The starting design is a 67-residue minibinder that lays its first helix, and the loop that follows it, across an RNA 2',3'-cyclic phosphodiesterase from Gammaproteobacteria. Every structure and binding outcome described here is computed, not measured.

Target sequence: MPDRSLRLFFALPCPPPLAERIGRWRDDQPLPGRQVATANLHLTLAFLGQVPSARLEALLDMAAAIEAAPFDLCLDRLLRWRNGILLLAPSQPPGALLRLRRALRSGLAELELPVETRPFSAHLTLARDAAPLEDIPPPPTFVWQVDHFSLFCSQNDAAGVRYRTLGRWALCGEDSNERFAP

Starting binder: SEAEILRQEKIIMQVLVEYAARNPGAVVEAEFDGDTEGMSEAELRAYAERKIREADEADRRERRRRQ

Folding the sequences together gives this model.
């Protein structure tokens, strides 16, 4: 039987109330670029690229074994990177975020999946193809109470990119681990 | 140690954010090629800023060549 590949990434999905606040702030000022849909706002922890579906069970088991604390993440900087990425970033990244990211990296390495070697640059993408800004306004501080992380499968279609949740795991919770079919 | 690795990652990320804030449109995805074990915070900040600046300047030269 043919083996199917899935385009996967681990991420913190932005909670809907916070995503709505970010979206309203973004819309109330002339920020450039092609906006990321508010339902798709997230902070990527690890991008896996194309992964054979046969590996999915091992990924879900690895993620379920991670023990990491919940944390508050303060997105307090508006930046524009190369390739026109407009983003929010934390000036004070929480240690628990970094521990979660390293635990994921270690699990991926144990599964012999590729891991990013560049420094982790925690951010939430607001828009792509953004023209340069002459004045970058300070954003409000967006406080994100992080209590879970997820595995997503991404798909592109005519309506744009869509993310499907394949798994969700509570931080320090033993009773909220969920899996979803590919 | 894990605590030392996490301390260094936090410092590097802070330098990335600080550099990007001072340099709009900067490249903030630099690759680090040296061993940072044993660096003080001041040494690590200087090293990280240098690597980021080098990557940013290389990207700016590349963009100018294409124009």
């Amino acid at each position: 039987m043919p083996d199917r590949s899935l385009r996967l990434f681990f991420a913190l999905p932005c909670p809907p109330p916070l995503a709505e606040r970010i979206g309203r702030w973004r819309d109330d000022q002339p920020l450039p670029g092609r906006q990321v849909a508010t339902a798709n706002l997230h902070l990527t922890l690890a991008f896996l690229g194309q992964v054979p579906s046969a590996r999915l069970e091992a990924l879900l088991d690895m993620a379920a074994a991670i023990e990491a604390a919940p944390f508050d993440l303060c997105l307090d900087r508006l930046l524009r990177w190369r390739n026109g990425i407009l983003l929010l970033a934390p000036s004070q990244p929480p240690g628990a975020l970094l521990r979660l990211r390293r635990a994921l990296r270690s699990g991926l390495a144990e599964l012999e999946l590729p891991v990013e070697t560049r420094p982790f640059s925690a951010h939430l993408t607001l828009a792509r193809d953004a023209a340069p800004l002459e004045d970058i306004p300070p954003p409000p501080t967006f406080v994100w109470q992080v209590d879970h992380f997820s595995l997503f499968c991404s798909q592109n279609d005519a309506a744009g990119v869509r993310y499907r949740t394949l798994g969700r795991w509570a931080l320090c919770g033993e009773d909220s681990n969920e899996r979803f079919a590919p | 140690s894990e605590a030392e690795i996490l301390r260094q990652e936090k410092i590097i990320m802070q330098v990335l954010v600080e550099y990007a804030a001072r340099n709009p449109g900067a490249v903030v995805e630099a690759e680090f090629d040296g061993d940072t074990e044993g660096m003080s915070e001041a040494e690590l900040r200087a090293y990280a800023e240098r690597k980021i600046r080098e990557a940013d300047e290389a990207d700016r030269r590349e963009r100018r060549r294409r124009q």

Near the beginning of helix 1, the binder's I5, L6 and E9 gather around R102 on a target helix, with E9 forming a salt bridge and L6 also reaching L98 and R99. Binder K10 lies against target P93 and L98, I12 against P119, and M13 among P93, F120 and A122. Further along, binder Q14 hydrogen-bonds to target Q92, while V17 and A20 rest on the strand residues R77 and L79. In the binder's loop, P24 meets target I136, V27 meets R82, V28 meets W81 and F32 meets P119. Binder E29 forms a salt bridge with target R118, which E31 also touches. Each round modifies the incumbent, the best design so far, and is judged against it.

Round 1 makes the substitution Q14L in helix 1, and computed binding goes down. The glutamine hydrogen-bonds to target Q92, which a leucine side chain cannot do. However, the variant cannot be placed on the target with confidence, so there are no new contacts to inspect and the missing bond cannot be singled out as the cause. The starting design remains the incumbent.

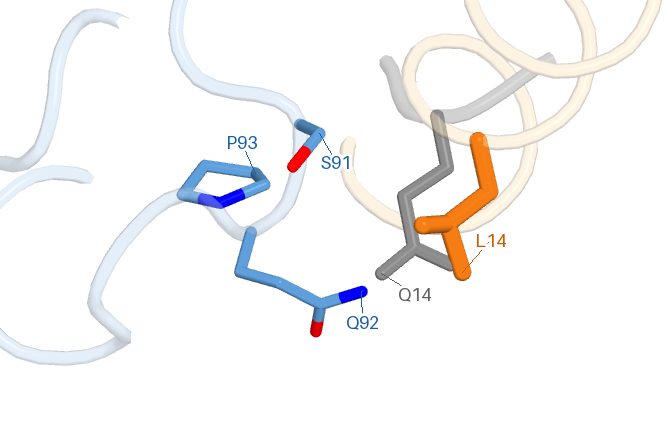
Q14L beside target S91, Q92 and P93, with the old side chain in gray, the new one in orange and target residues in blue. Each close-up shows one of several predicted models, with close polar atoms joined by dashes; only those that persist from model to model count as bonds in the text.

In round 2, V27P outperforms the incumbent in silico. The loop valine leans on target R82, whereas the proline has no lasting contact with the target. The gains appear elsewhere: R82 now hydrogen-bonds to the backbone of binder G25 and forms a salt bridge with D56 in helix 2, and binder E29 settles against target R118. Proline restricts the backbone, so it may favor a loop shape that presents these other groups well. V27P is carried forward.

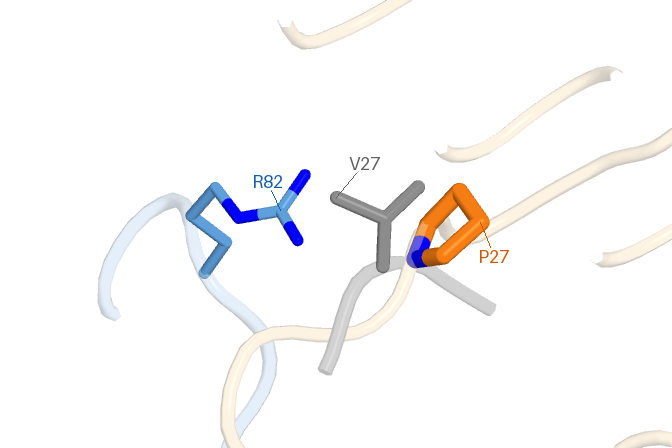
V27P next to target R82.

Round 3 combines V28T+E29K+D56Y and leaves computed binding about level. In the loop, threonine keeps the valine's contact with target W81. K29 still lies along target R118, but puts a positive charge where there was a salt bridge. In helix 2, Y56 gives up the aspartate's salt bridge to target R82 and finds no steady partner. Binder G25 loses its hydrogen bonds to R82 as well, while an unfavorable approach between binder R60 and R82 disappears. Gains and losses may be cancelling, though the individual effects cannot be separated. None of the three is kept.

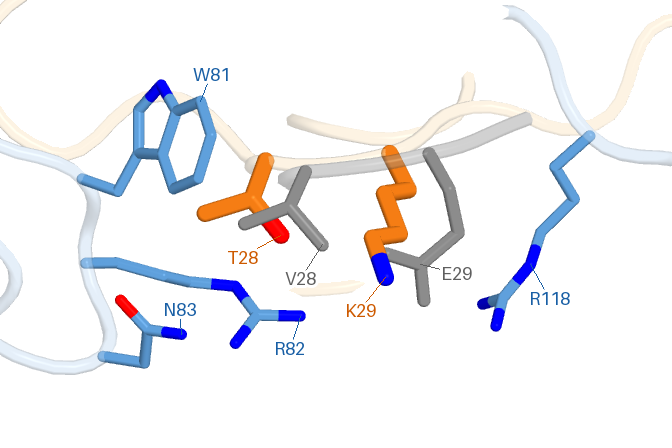
V28T+E29K with target W81, R82, N83 and R118.

V28S, in round 4, is predicted to boost binding. Serine sits against target W81 just as valine does, and the only other change is the loss of a hydrogen bond between the backbones of binder G25 and target R82. These contacts do not explain the gain. A small, polar, unbranched residue may simply suit this stretch of loop better. V28S joins V27P in the incumbent.

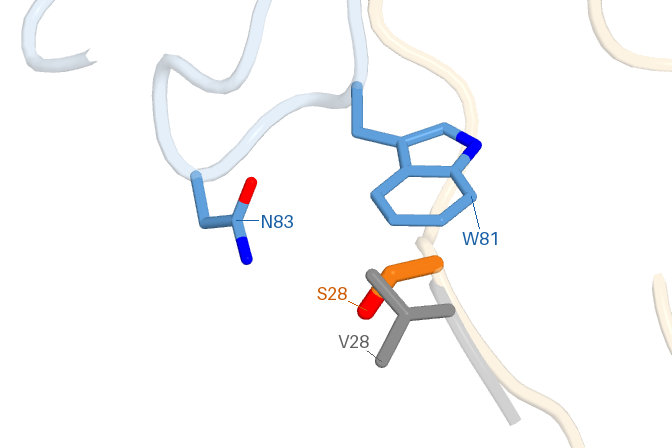
V28S near target W81 and N83.

Round 5 tries F32A, and computed binding drops sharply. The phenylalanine in the binder's loop rests on target P119, which alanine only grazes. Aromatic rings pair well with the ring of proline, and a lone methyl group covers far less of it. The loss of that nonpolar contact is the likely cause, and F32 stays.

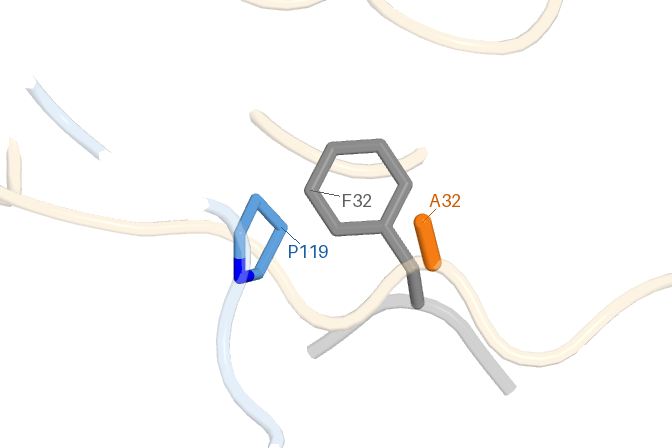
F32A opposite target P119.

With M13S in round 6, predicted binding is essentially unchanged. Methionine reaches from helix 1 to target P93, F120 and A122, while serine just brushes the first two. Binder Q14 also slips off P93, and at target R82 a contact from binder R60 appears as one from D59 is lost. For all its contacts, the methionine seems to contribute little on balance. The incumbent keeps M13.

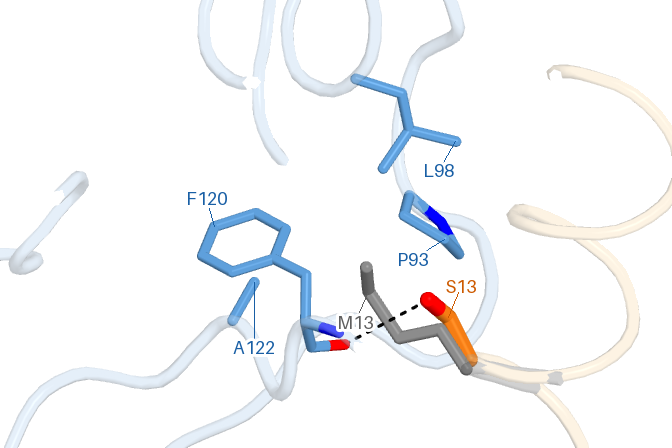
M13S among target P93, L98, F120 and A122.

Round 7 introduces L6Y, which underperforms in silico. Tyrosine touches the same residues of the target helix as leucine does, namely L98, R99 and R102, but binder K10, one turn along helix 1, loses its contact with L98. The larger, stiffer ring may fit this surface less well and disturb its neighbor without finding any new partner. Leucine is retained.

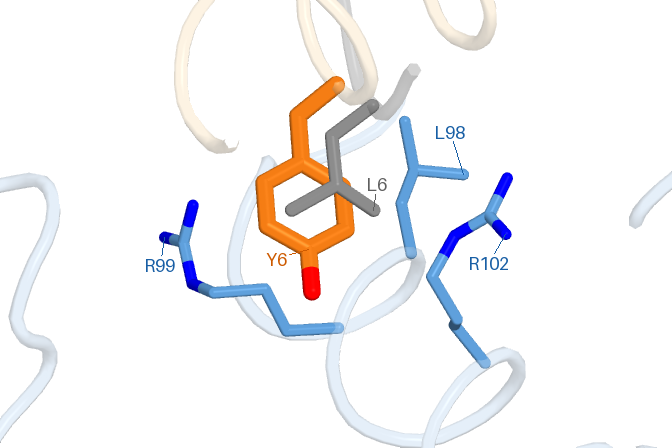
L6Y against target L98, R99 and R102.

In round 8, M13N is predicted to diminish binding greatly. Asparagine stays in contact with target P93, but trades the methionine's packing against F120 and A122 for a hydrogen bond to the F120 backbone. Binder Q14 loses contact with P93, and D59 with target R82. Both of those losses also occur with serine, so neither they nor the removal of methionine account for the drop. One possibility is that asparagine pushes a polar amide into a largely nonpolar site, where the hydrogen bond does not repay the cost of shedding water, while serine is short enough to stay out. The substitution is dropped.

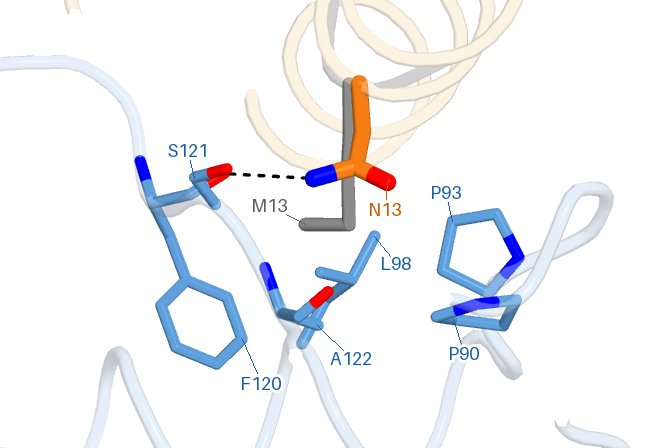
M13N with target P90, P93, L98, F120, S121 and A122.

Round 9 tests I5Q+M13N+A21M, all in helix 1, and the variant underperforms in silico by a wide margin. Q5 keeps the isoleucine's contact with target R102 and adds a hydrogen bond to it. M21 lies across target R77 and L79, where alanine hardly reaches L79. N13 again touches P93 and bonds to the F120 backbone, with the same losses at binder Q14 and D59. Since M13N alone gives a large drop, it is the likeliest cause here. The other two substitutions do not rescue it, and their own value is unresolved. The incumbent stands.

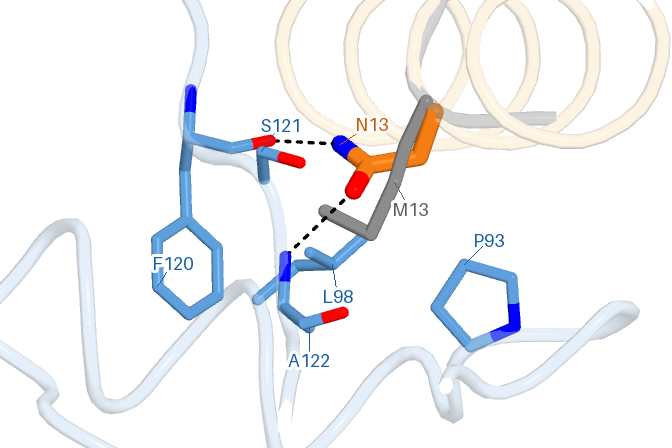
M13N from the triple substitution, with target P93, L98, F120, S121 and A122.

K10A follows in round 10, and computed binding goes down steeply. The lysine lies against target P93 and L98, whereas alanine holds no stable contact and the binder adopts a different pose. Both partners are nonpolar, which suggests that the hydrocarbon part of lysine is what helps seat helix 1 and that a methyl group is too short for the job. K10A is not kept.

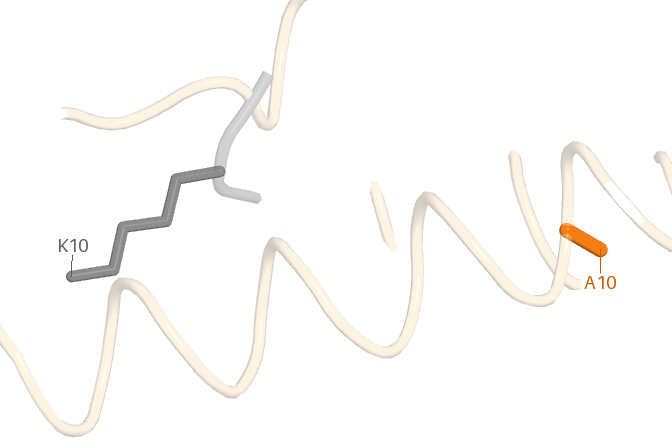
K10A, with the old binder laid onto the new pose and no target residue close enough to be drawn.

Round 11 places A55Y in helix 2, and computed binding goes up. Neither alanine nor tyrosine makes a persistent contact with the target. Nearby, binder R60 comes to rest against target R82 as D59 ceases to. The effect may be indirect, perhaps through the way helix 2 sits, but the contacts offer no clear explanation. The incumbent now carries V27P+V28S+A55Y.

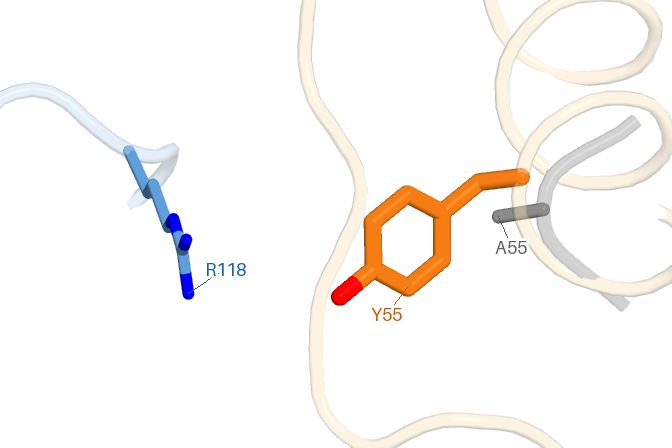
A55Y and target R118.

In round 12, E29Y falls far short of the incumbent in silico. The loop glutamate lies along target R118 and forms a salt bridge with it, while the tyrosine variant yields no reliable pose. Losing the charge pair is unlikely to be the whole story, because lysine is tolerated here in round 3, albeit with other substitutions. A bulky ring may be harder to accommodate beside R118 than either flexible chain. E29 stays.

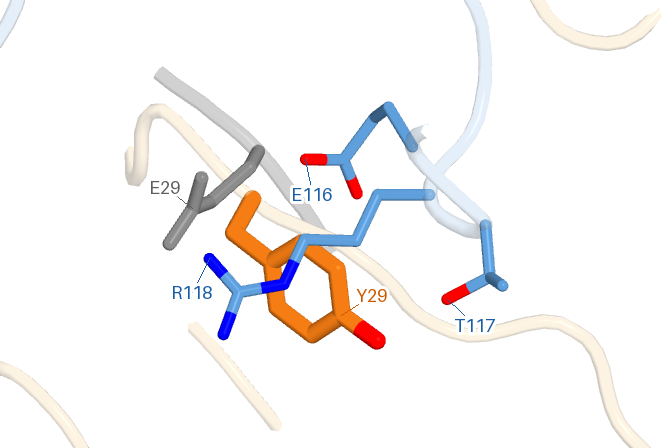
E29Y, with the variant laid onto the earlier design's pose, near target E116, T117 and R118.

Round 13 brings K10V+M13S+A21E into helix 1, a set that is predicted to boost binding. V10 gives up the lysine's contact with target P93 but holds on to L98, which alanine fails to do. S13 again only skims P93 and F120, releasing the methionine's packing against those residues, L98 and A122. E21 replaces the alanine's marginal contact with target L79 by lying against R77 and forming a salt bridge with it. Elsewhere, binder E9 gains contact with target L98, V17 with S91, and the backbone of S28 hydrogen-bonds to S121. The new charge pair and the preserved nonpolar contact are plausible contributors, since M13S alone is neutral on an earlier incumbent, but neither K10V nor A21E is tested by itself. All three are carried forward.

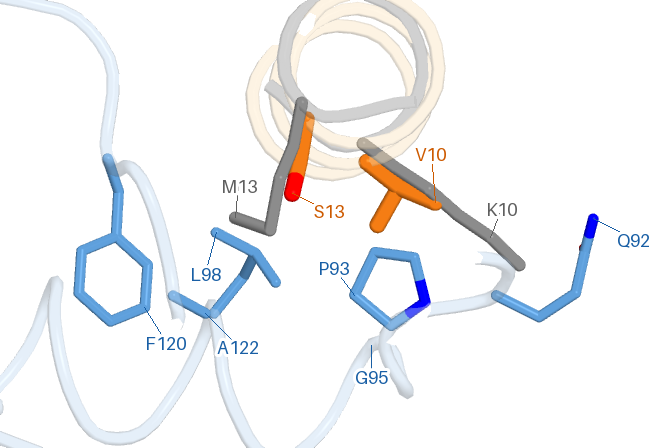
K10V+M13S with target Q92, P93, G95, L98, F120 and A122.

G25H, in round 14, makes no appreciable difference to computed binding. Histidine preserves the loop's backbone hydrogen bond to target R82, adds a hydrogen bond to R80 and touches P132. These additions may be too exposed to solvent to matter, or may be offset by the loss of glycine's backbone freedom. The incumbent keeps G25.

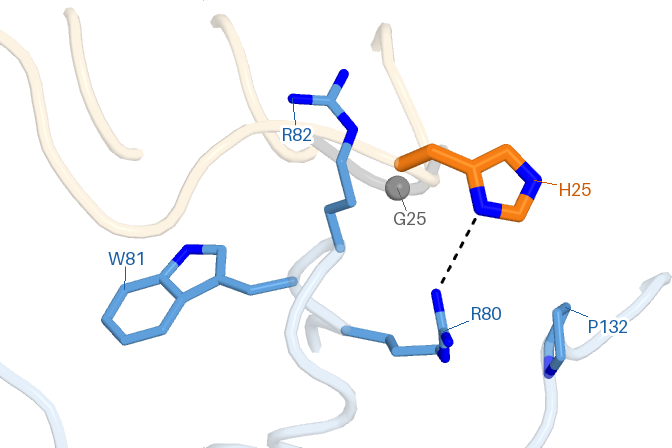
G25H beside target R80, W81, R82 and P132.

Round 15 makes Q14I, which performs on a par with the incumbent in silico. Isoleucine retains the glutamine's contact with target P93 but loses the hydrogen bond to Q92, and binder V17 no longer meets S91. In this background the hydrogen bond appears dispensable, perhaps because nonpolar contact with the proline compensates. The poorer result for leucine in round 1 could reflect either its shape or the different design around it. Q14 is retained.

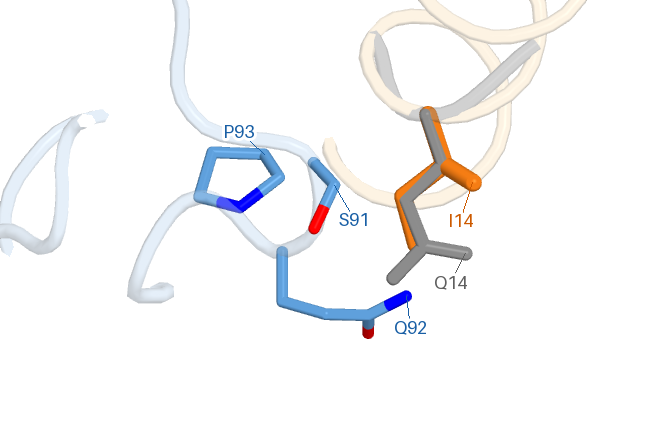
Q14I beside target S91, Q92 and P93.

In round 16, A20M is predicted to diminish binding severely. The alanine in helix 1 sits against target L79, and methionine extends that contact to W81. The added contact does not itself explain the drop. A reasonable inference is that the helix lies close to the target strand here, leaving too little room for a long side chain to fit without strain. A20 stays.

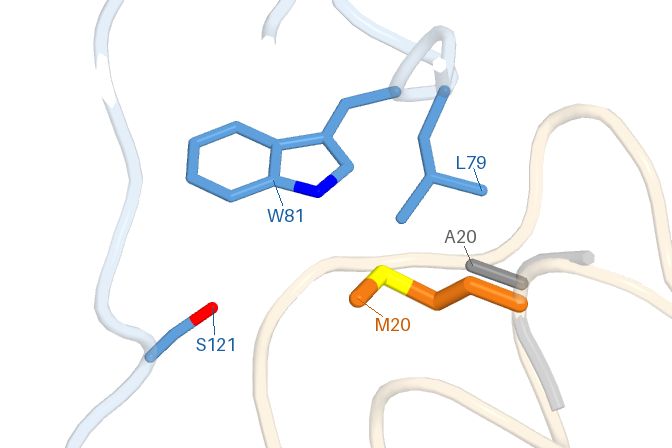
A20M with target L79, W81 and S121.

The best design overall is the incumbent from round 13, which carries K10V+M13S+A21E+V27P+V28S+A55Y. It far outperforms the starting design in silico, and its interface is predicted with confidence.

Final binder: SEAEILRQEVIISQVLVEYAERNPGAPSEAEFDGDTEGMSEAELRAYAERKIREYDEADRRERRRRQ

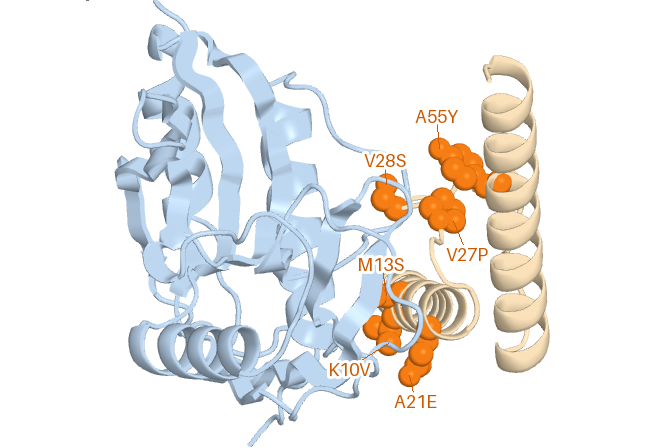
The whole final complex, with the target in pale blue, the binder in pale orange and the side chains that differ from the start as orange spheres.

Against this target, the predictions favor a binder that covers the nonpolar patches with well-sized side chains and offers acidic partners to the surrounding arginines. The clearest packing preferences are phenylalanine at 32 against target P119, leucine at 6 against L98 and R99, enough hydrocarbon at 10 to reach L98, and a small residue at 20 against L79. In the final model, binder E9 pairs with target R102, E21 with R77, E29 with R118, and D56 and D59 with R82, although no round isolates the worth of any one salt bridge. The loop does best with proline at 27 and serine at 28, and its backbone hydrogen-bonds to target R82 and S121. Tyrosine at 55 is favored without any steady contact of its own.

The predictions tolerate serine or methionine at 13, glutamine or isoleucine at 14, and glycine or histidine at 25. They argue against trimming 10 or 32 to alanine, placing tyrosine at 6 or 29, lengthening 20 to methionine, and using asparagine at 13 or, at least in the starting design, leucine at 14. Extra contacts alone are a poor guide here, since those made by N13, M20 and H25 bring no gain in computed binding.